# Fitting a Nanobody to an IclR Family Regulator

The target is an IclR family transcriptional regulator from Actinomycetes, a member of a family of bacterial proteins that bind DNA and control genes; the sequence here may be one domain of it. The binder is a nanobody, numbered sequentially along its chain.

Target sequence: MTLRVFELASSVLGSFDLRTEASHVMSDLAARFDENVYLVVPDGARAMCLDLIESSRPVRVMSLSVGRSLPLFIGGAPLALLAELEDTSLPKVLATGPLSTPLGDEVTEEELRSVLVQTRKRGYAISLEDVTPGVAALGACIFDRSGRPVAALSFGGFIANFAQPRLTELADALVEGALTISKRLGFQSTH

Starting nanobody sequence: QVQLQESGGGLVQPGGSLRLSCAASGSISSFRLMGWYRQPPGKQREWVATITSFGGTYYADSVKGRFAISRDNAKNTVYLQMNDLKPEDTAVYYCNALSSKDNSWGQGTQVTVSS

Modelled complex:
């Protein structure tokens, strides 16, 4: 067995552990709030959807599905990851060239850095109509035992369902859920 | 950080109308979600209306058909037209602007509906 085969096997097993540890939290959030719940992992300058629980709403909005990806600078979960991976991942994102959203909005480096600062300060990411008109998302980062960001938990859905005070309720539950998953992965929080 | 200043509140009789304005200190074109909230006396702040950057408008059931939200990006202003006002509309009205970066609130303007 070559080192490359061992590295691939270890990566697959790590992803399986993450999905297993996240499953109860994701199910709880989906049942309580009835919004799409995403589990997302970083992949270079992009973020990939590892798992998804769809809402039961009659009209559902989907920006992402399992196995699909978004640039790290777009979306709730991608921005939450980028905020915690800024030093290592932002250079890779910027190297892809001028940044624009799928809707054609330019994203400058200065604006993106400011968004990441506020995301870290707030404790979660907010994405409003970055990919699809009428769609909002929130993202909260998940950490492993060494304190490294390894995934993000996300709500996504129709933007009207993300107005206050529900925005705060969703955000608080998402952050709490992400911390619960992190603790199950061995993360030690001082708070 | 964008500063928001509400105006247009006051005392009005039941059935009357008021138009609230929320003036921003800078561009509001980047704020994808703007809205109005209100805090009735002795109650918690509650949602009233939302406008998105793509023109979607949404209203609380208690104000549907009576209130209209609009935005003028050139003037950096959001409006709330309030018609057929009722005593239960008495509250401090707050403007909110939300983007991926900022969550800004105004200081509020008092609306009092009394016979």
């Amino acid at each position: 067995m070559t080192l490359r085969v061992f590295e691939l096997a270890s990566s697959v097993l790590g992803s399986f552990d993450l999905r297993t540890e996240a499953s109860h939290v994701m199910s709880d959030l989906a049942a309580r709030f009835d919004e799409n719940v995403y589990l997302v992992v970083p992949d270079g300058a992009r973020a990939m959807c590892l798992d998804l629980i769809e809402s039961s709403r009659p009209v559902r909005v989907m920006s992402l599905s399992v196995g699909r990806s978004l640039p790290l600078f777009i979306g709730g979960a991608p921005l939450a990851l980028l905020a915690e991976l800024e030093d290592t991942s932002l250079p890779k994102v910027l190297a892809t060239g001028p940044l624009s959203t799928p809707l054609g909005d330019e994203v400058t480096e200065e604006e993106l850095r400011s968004v990441l600062v506020q995301t870290r300060k707030r404790g979660y990411a907010i994405s409003l109509e970055d990919v699809t008109p009428g769609v909002a998302a929130l993202g909260a980062c998940i950490f492993d035992r060494s304190g490294r960001p390894v995934a993000a938990l996300s709500f996504g859905g129709f933007i009207a369902n993300f107005a206050q005070p529900r925005l705060t309720e969703l955000a608080d539950a998402l952050v709490e859920g992400a911390l619960t998953i992190s603790k199950r992965l061995g993360f030690q929080s001082t708070h | 950080q964008v500063q928001l200043q509400e105006s247009g509140g006051g005392l009005v009789q039941p059935g009357g109308s008021l138009r609230l304005s929320c003036a921003a200190s800078g561009s509001i074109s980047s704020f994808r979600l703007m809205g109005w909230y209100r805090q009735p006396p002795g109650k918690q702040r509650e949602w009233v209306a939302t406008i998105t950057s793509f023109g979607g408008t949404y209203y609380a059931d208690s104000v549907k058909g009576r209130f209209a939200i609009s935005r003028d990006n050139a003037k950096n202003t959001v409006y709330l037209q309030m018609n057929d006002l009722k005593p239960e509309d008495t509250a401090v009205y707050y403007c909110n602007a939300l983007s991926s970066k900022d969550n800004s609130w105004g200081q509020g303007t008092q609306v009092t509906v009394s016979s």

The site on the target combines helix residues (among them Ser114, Val115, Gln118, Arg122, Ile159 and Ala160), strand residues (Ile126, Ser127, Leu128, Phe158) and loop residues (including Asp105, Glu129 and Gln164). It is a mostly greasy surface with acidic and polar groups at its edges.

The structures and binding effects described here all come from computation; none has been measured.

In the starting model, the first binding loop (CDR1) places Arg32 and Leu33 on the target, CDR2 places Thr52, Ser53, Phe54 and Tyr58, and CDR3 places Leu98, Ser100 and Lys101. Each design below is compared with the reference, the best design so far.

## 1. Tyrosine in place of Arg32 and Leu33

What happens when two neighboring CDR1 residues both become tyrosine? The design is predicted to impair binding severely, so the starting nanobody remains the reference. Arg32 forms a salt bridge with target Asp105 and lies against Leu128, while Leu33 rests on Ile159. With both tyrosines, the model finds no binding arrangement it can trust. Losing the positive charge opposite Asp105 is a likely factor, though the two changes are not separated.

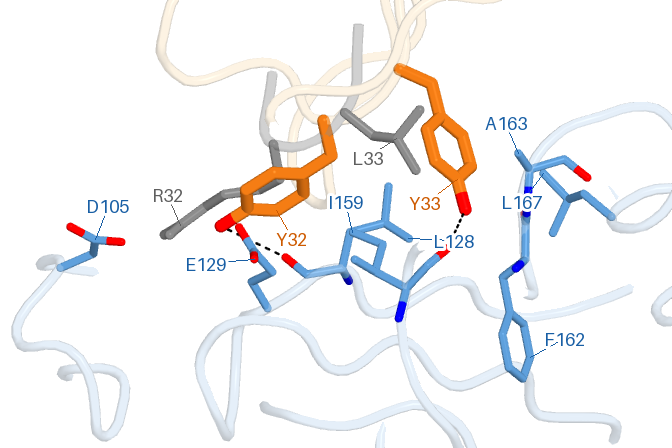
Close-up of tyrosine in place of Arg32 and Leu33, with the old side chains gray, the new ones orange and target residues including Asp105, Leu128 and Ile159 blue. Each close-up shows one of several predicted models, with close polar atoms joined by dashes; a bond that most other predictions lack is treated as absent in the text.

## 2. Lysine in place of Arg32, isoleucine in place of Ser99

Can CDR1 keep its charge in a different side chain while CDR3 gains a greasy one? Binding is predicted to be far weaker, and the reference stands. Arg32 pairs with Asp105; Ser99 only brushes Ile126 and Leu128. The new design yields no dependable placement on the target. Since lysine is also positively charged, the isoleucine is perhaps the likelier problem, but this pair cannot prove it.

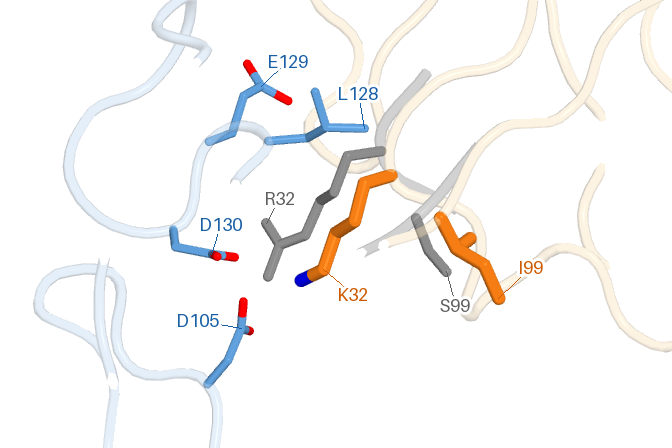
Close-up of lysine in place of Arg32 and isoleucine in place of Ser99, near target residues Asp105, Leu128, Glu129 and Asp130.

## 3. Proline in place of Leu33, arginine in place of Leu98

Do these two leucines, one in CDR1 and one in CDR3, tolerate such different replacements? The predictions say no: binding is impaired by a large margin, and neither change is kept. Leu33 rests on Ile159, and Leu98 sits against Leu128 and Leu167. The altered pair leaves the modelled complex unresolved. A charged arginine probably suits those greasy neighbors poorly, although proline may contribute too.

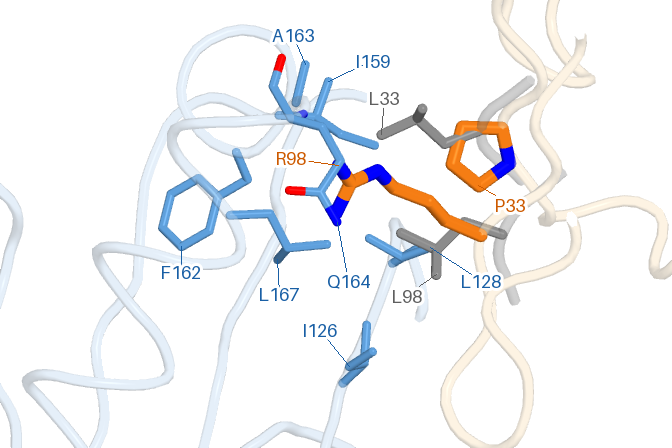
Close-up of proline in place of Leu33 and arginine in place of Leu98, laid onto the earlier design's pose, near target residues including Leu128, Ile159 and Leu167.

## 4. Arginine in place of Lys101

What does a larger side chain of the same charge do near the end of CDR3? This single change is predicted to improve binding, and the design becomes the new reference. Lys101 touches only Ser114 on the target. Arg101 also covers Val115 and Gln118, and its backbone hydrogen-bonds to Arg122. The broader contact is a plausible reason for the gain.

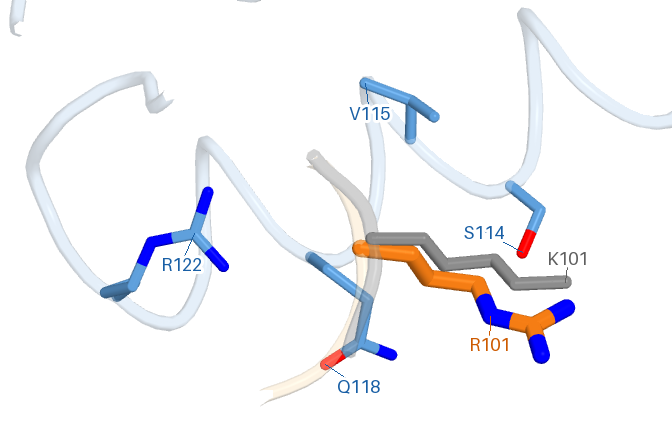
Close-up of arginine in place of Lys101, near target residues Ser114, Val115, Gln118 and Arg122.

## 5. Leucine in place of Arg32, alanine in place of Ser100

Can the interface do without a charge in CDR1 and a hydroxyl in CDR3? Predicted binding drops sharply, so the reference is unchanged. Arg32 bridges to Asp105. Ser100 rests on Val115, its side chain hydrogen-bonds to the backbone of Ile126, and its own backbone bonds to Arg122. No reliable complex emerges from the new pair. Neither leucine nor alanine can replace the polar side-chain bonds, which may explain the loss.

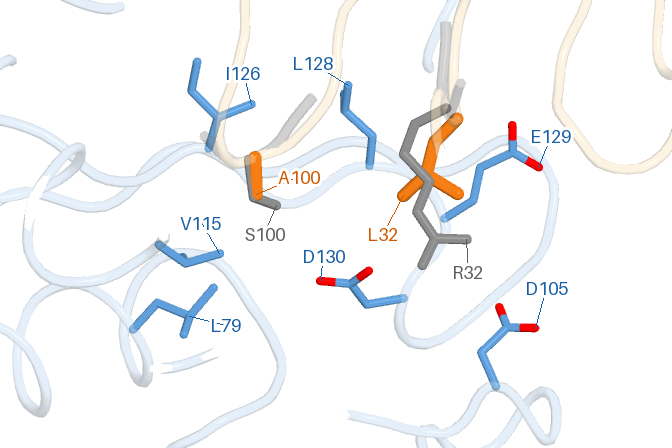
Close-up of leucine in place of Arg32 and alanine in place of Ser100, near target residues including Asp105, Val115, Ile126 and Leu128.

## 6. Valine in place of Ser99

Does a residue that hardly meets the target matter? Apparently so: this one change is predicted to impair binding drastically, and it is not carried forward. Ser99, in CDR3, just grazes Ile126 and Leu128, yet with Val99 the model cannot settle the complex. Those light contacts do not explain so large an effect. One inference is that a nonpolar side chain suits this part of the loop badly.

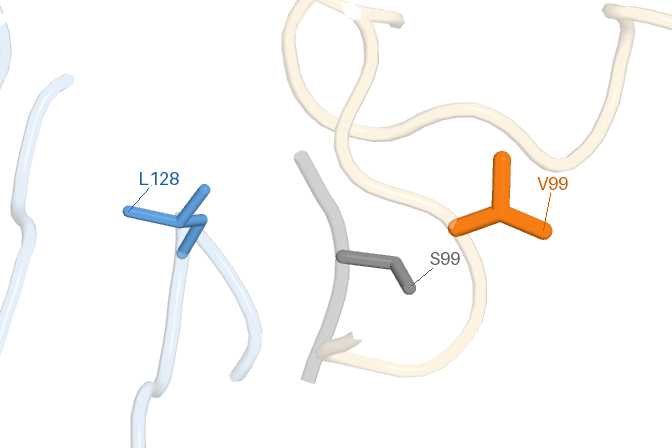
Close-up of valine in place of Ser99, near target residue Leu128.

## 7. Alanine in place of Arg101

How much depends on the arginine now in the reference? Cutting it back to alanine is predicted to leave binding essentially unchanged, and the reference keeps Arg101. Ala101 still rests on Val115 but gives up Ser114, Gln118 and the backbone hydrogen bond to Arg122. The contacts do not explain why losing these costs so little.

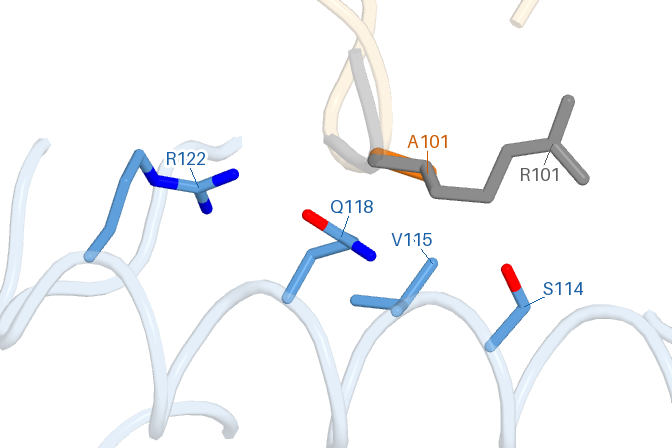
Close-up of alanine in place of Arg101, near target residues Ser114, Val115, Gln118 and Arg122.

## 8. Leucine in place of Arg32, methionine in place of Leu98

What if CDR1 turns greasy while CDR3 swaps one greasy side chain for another? The computed result is a steep loss of binding, leaving the reference in place. Arg32 holds its salt bridge with Asp105, and Leu98 covers Leu128 and Leu167. The changed design has no trustworthy modelled interface. Because methionine is also nonpolar, the missing charge at position 32 is the likelier suspect, not a proven one.

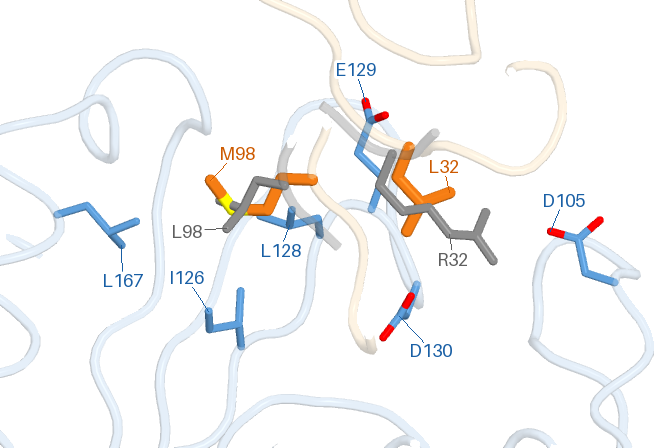
Close-up of leucine in place of Arg32 and methionine in place of Leu98, near target residues including Asp105, Leu128 and Leu167.

## 9. Arginine in place of Thr52 and Tyr58

Can CDR2 carry two large positive side chains? Doing so is predicted to impair binding heavily, and the reference holds. Thr52 lies against Glu129 and Ile159, and Tyr58 against Phe158 and Ala160. With both arginines, the position of the binder becomes uncertain. Charge and bulk beside the nonpolar residues may be unfavorable, even with acidic Glu129 nearby.

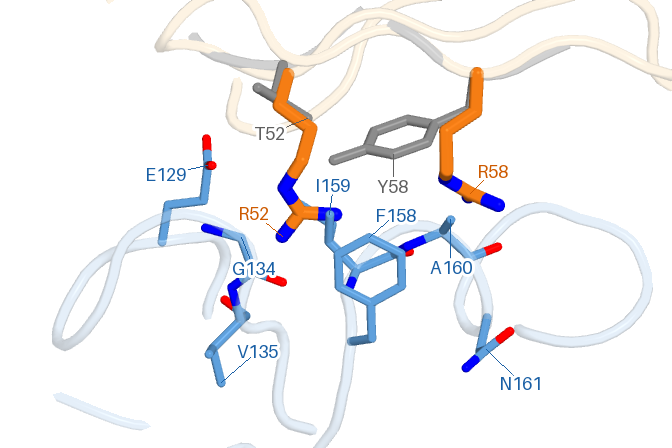
Close-up of arginine in place of Thr52 and Tyr58, laid onto the earlier design's pose, near target residues including Glu129, Phe158, Ile159 and Ala160.

## 10. Asparagine in place of Ser99, aspartate in place of Asn103

What do two polar replacements do in CDR3? Together they are predicted to improve binding, and both enter the new reference. Asn99 makes the same faint contact with Ile126 and Leu128 that Ser99 did. Asn103 only skims Gln164, whereas Asp103 hydrogen-bonds to it. That new bond may help, but the changes are not tested apart.

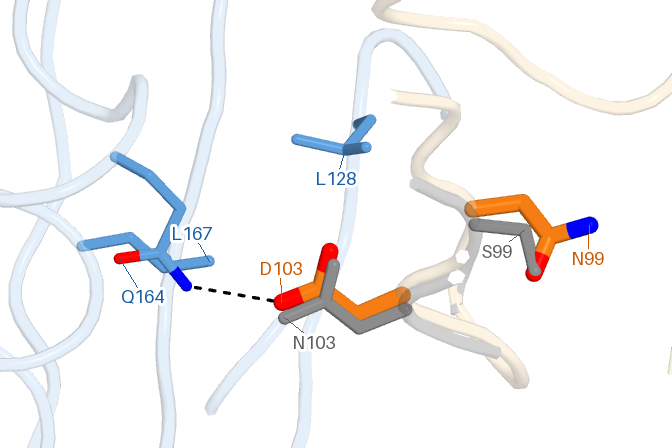
Close-up of asparagine in place of Ser99 and aspartate in place of Asn103, near target residues Leu128, Gln164 and Leu167.

## 11. Aspartate in place of Ser100, arginine in place of Asp103

Can CDR3 accept a new negative charge at one position and a reversed charge at another? Predicted binding collapses, so neither is adopted. Ser100 contacts Val115 and hydrogen-bonds to Ile126 and Arg122; Asp103 hydrogen-bonds to Gln164. No clear interface survives in the model. The altered charges may disturb this polar network, but which change matters more is unknown.

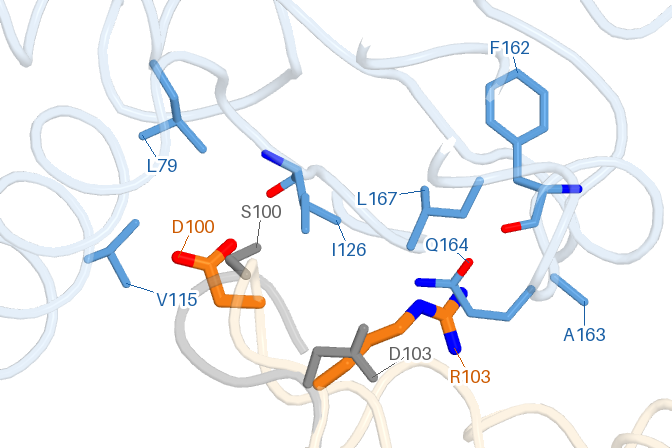
Close-up of aspartate in place of Ser100 and arginine in place of Asp103, laid onto the earlier design's pose, near target residues including Val115, Ile126 and Gln164.

## 12. Tyrosine in place of Arg32, asparagine in place of Arg101

Can a polar CDR3 residue accompany an uncharged aromatic in CDR1? This design is predicted to bind much less well, and the reference remains. Tyr32 has no lasting contact with the target, so the salt bridge with Asp105 is gone. Asn101 does hydrogen-bond to Ser114 and to the backbone of Val115. Elsewhere, Trp47 gains contact with Ala163, while Asp103 loses its bond to Gln164. The lost charge pairing is a probable contributor.

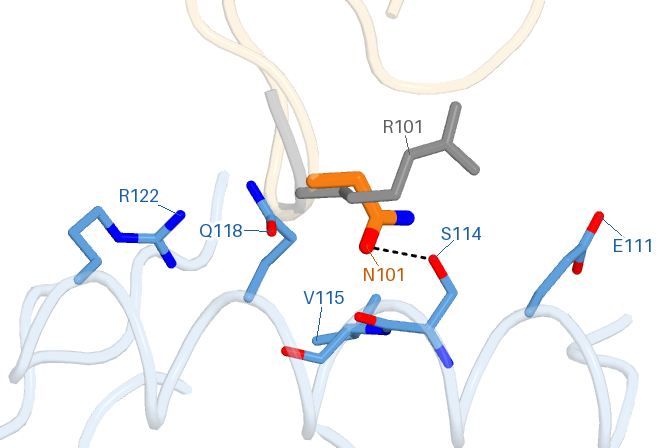
Close-up of asparagine in place of Arg101, near target residues Glu111, Ser114, Val115, Gln118 and Arg122.

## 13. Isoleucine in place of Leu33, threonine in place of Leu98

Are the two leucines open to milder changes? Binding is predicted to stay level, so the reference keeps both leucines. Ile33 reaches Leu128, Phe162 and Ala163 as well as Ile159. Thr98 touches Ile126 and Leu128 but gives up Leu167. Added greasy contact at 33 may offset what the smaller, more polar threonine loses.

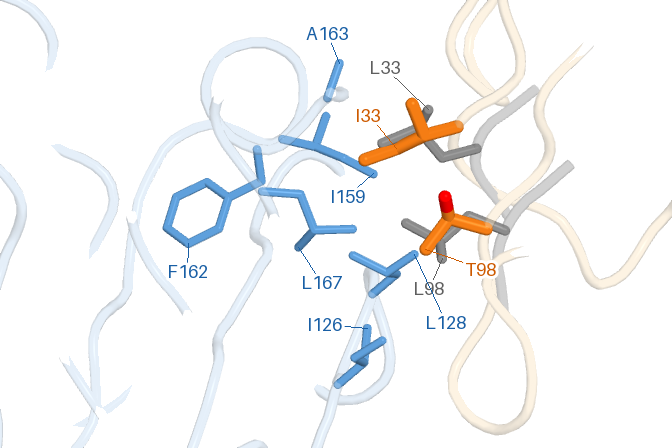
Close-up of isoleucine in place of Leu33 and threonine in place of Leu98, near target residues including Ile126, Leu128, Ile159 and Leu167.

## 14. Lysine in place of Arg32, asparagine in place of Tyr58

What if CDR1 keeps its charge while CDR2 gives up an aromatic ring? The pair is predicted to improve binding and becomes the new reference. Lys32 preserves both the salt bridge with Asp105 and the contact with Leu128. Asn58 leaves Phe158 and makes only slight contact with Ala160. The retained charge fits with lysine being accepted, but the contacts do not show where the gain comes from.

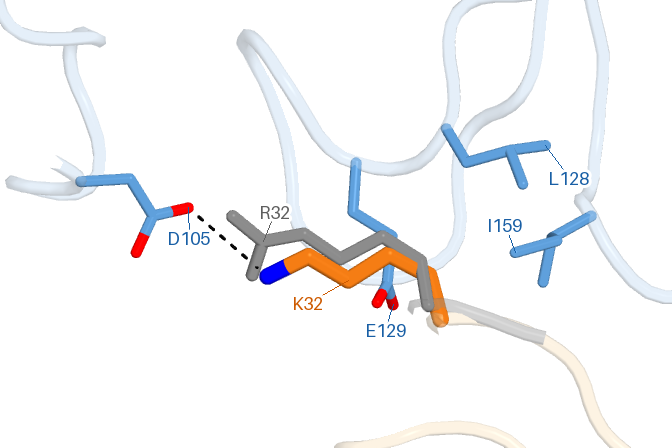
Close-up of lysine in place of Arg32, near target residues Asp105, Leu128, Glu129 and Ile159.

## 15. Lysine in place of Phe54, leucine in place of Ser100

Can CDR2 trade its aromatic for a charge while CDR3 trades a hydroxyl for greasy bulk? Binding is predicted to suffer greatly, and the reference is retained. Phe54 lies against Leu103, Glu129 and Pro133; Lys54 makes only fleeting contact with Leu103, Asp105 and Glu129. Leu100 gains Ser127 and Leu128 and keeps its backbone bond to Arg122, but loses the side-chain bond to Ile126's backbone. Both losses may contribute.

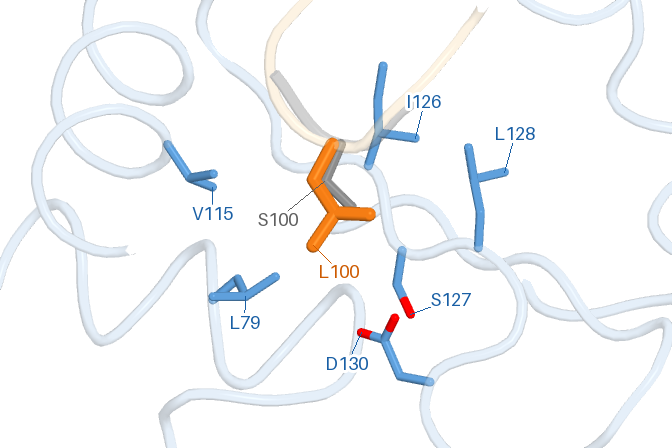
Close-up of leucine in place of Ser100, near target residues including Val115, Ile126, Ser127 and Leu128.

## 16. Serine in place of Thr52, isoleucine in place of Gly56

What do a smaller polar residue and a larger greasy one bring to CDR2? Together they are predicted to improve binding, and both carry forward in the new reference. Thr52 only lightly meets Glu129 and Ile159; Ser52 hydrogen-bonds to Glu129 and rests on Ile159. Gly56 has no steady partner, while Ile56 covers Phe158. Ser53 also gains a backbone hydrogen bond to Glu129. These added contacts plausibly help, without showing which change matters more.

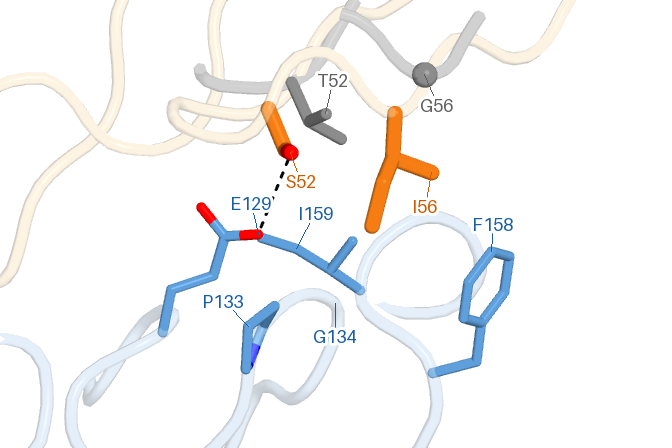
Close-up of serine in place of Thr52 and isoleucine in place of Gly56, near target residues Glu129, Pro133, Gly134, Phe158 and Ile159.

## 17. Tryptophan in place of Leu33, tyrosine in place of Asp103

Is there room for two large aromatics? The design is predicted to impair binding severely, so the reference stays. Trp33 touches Leu128 and Phe162 in addition to Ile159 and Ala163, but the whole binder shifts. Lys32 exchanges Asp105 for Glu129, and Tyr103 meets Arg122 and Ile126 instead of bonding to Gln164. The added bulk may drive the shift, though neither change is isolated.

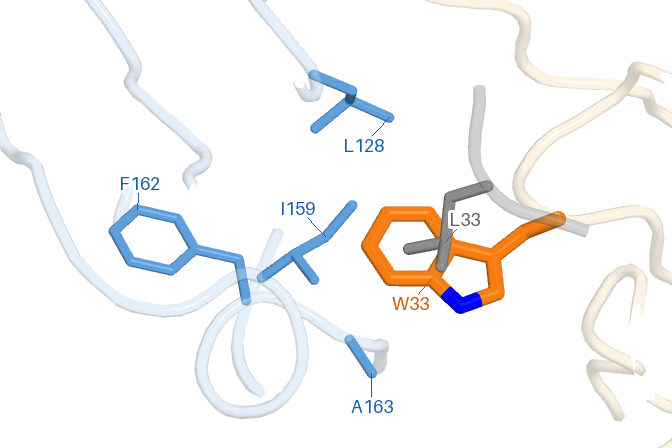
Close-up of tryptophan in place of Leu33, near target residues Leu128, Ile159, Phe162 and Ala163.

## The best design and what the target wants

The best design overall is the one with Ser52 and Ile56, built on the earlier accepted changes. It is predicted to improve binding greatly over the start.

Final nanobody sequence: QVQLQESGGGLVQPGGSLRLSCAASGSISSFKLMGWYRQPPGKQREWVATISSFGITNYADSVKGRFAISRDNAKNTVYLQMNDLKPEDTAVYYCNALNSRDDSWGQGTQVTVSS

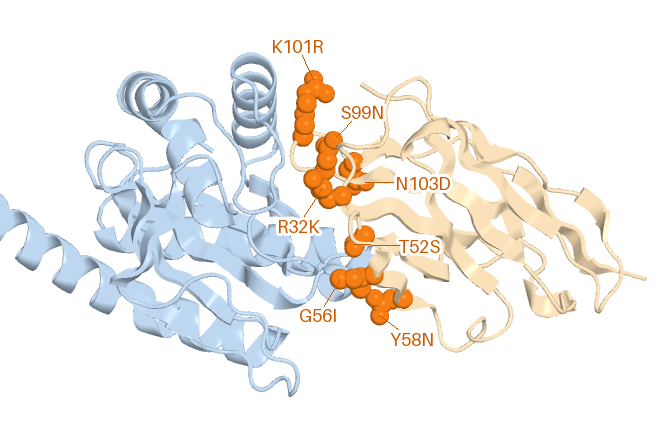
The whole final complex, with the target pale blue, the binder pale orange and the side chains that differ from the start shown as orange spheres.

The predictions favor a positive side chain at position 32, facing Asp105. Lysine and arginine both serve there, while every design with tyrosine or leucine fares far worse, always alongside another change. Position 33 favors leucine, with isoleucine tolerated in one pair; proline, tyrosine and tryptophan appear only in much weaker pairs. Leu98 suits the greasy patch at Leu128 and Leu167, and arginine there looks risky.

In CDR2, Phe54 appears worth keeping against Leu103 and Pro133. Small, polar Ser52 near Glu129 and greasy Ile56 on Phe158 work well as a pair. Asn58 is accepted, though its own effect is unclear.

In CDR3, the predictions favor keeping Ser100, whose replacements all occur in far weaker pairs. Position 99 favors a polar residue: valine alone is very damaging, while asparagine is accepted. Arg101 improves on lysine, yet alanine does about as well, so it is not a strict requirement. Asp103 offers a useful bond to Gln164, with its separate contribution still untested.

Above all, the predictions favor matching charge to Asp105 and greasy side chains to the central surface, and advise caution with bulky or charged replacements where the fit is already close.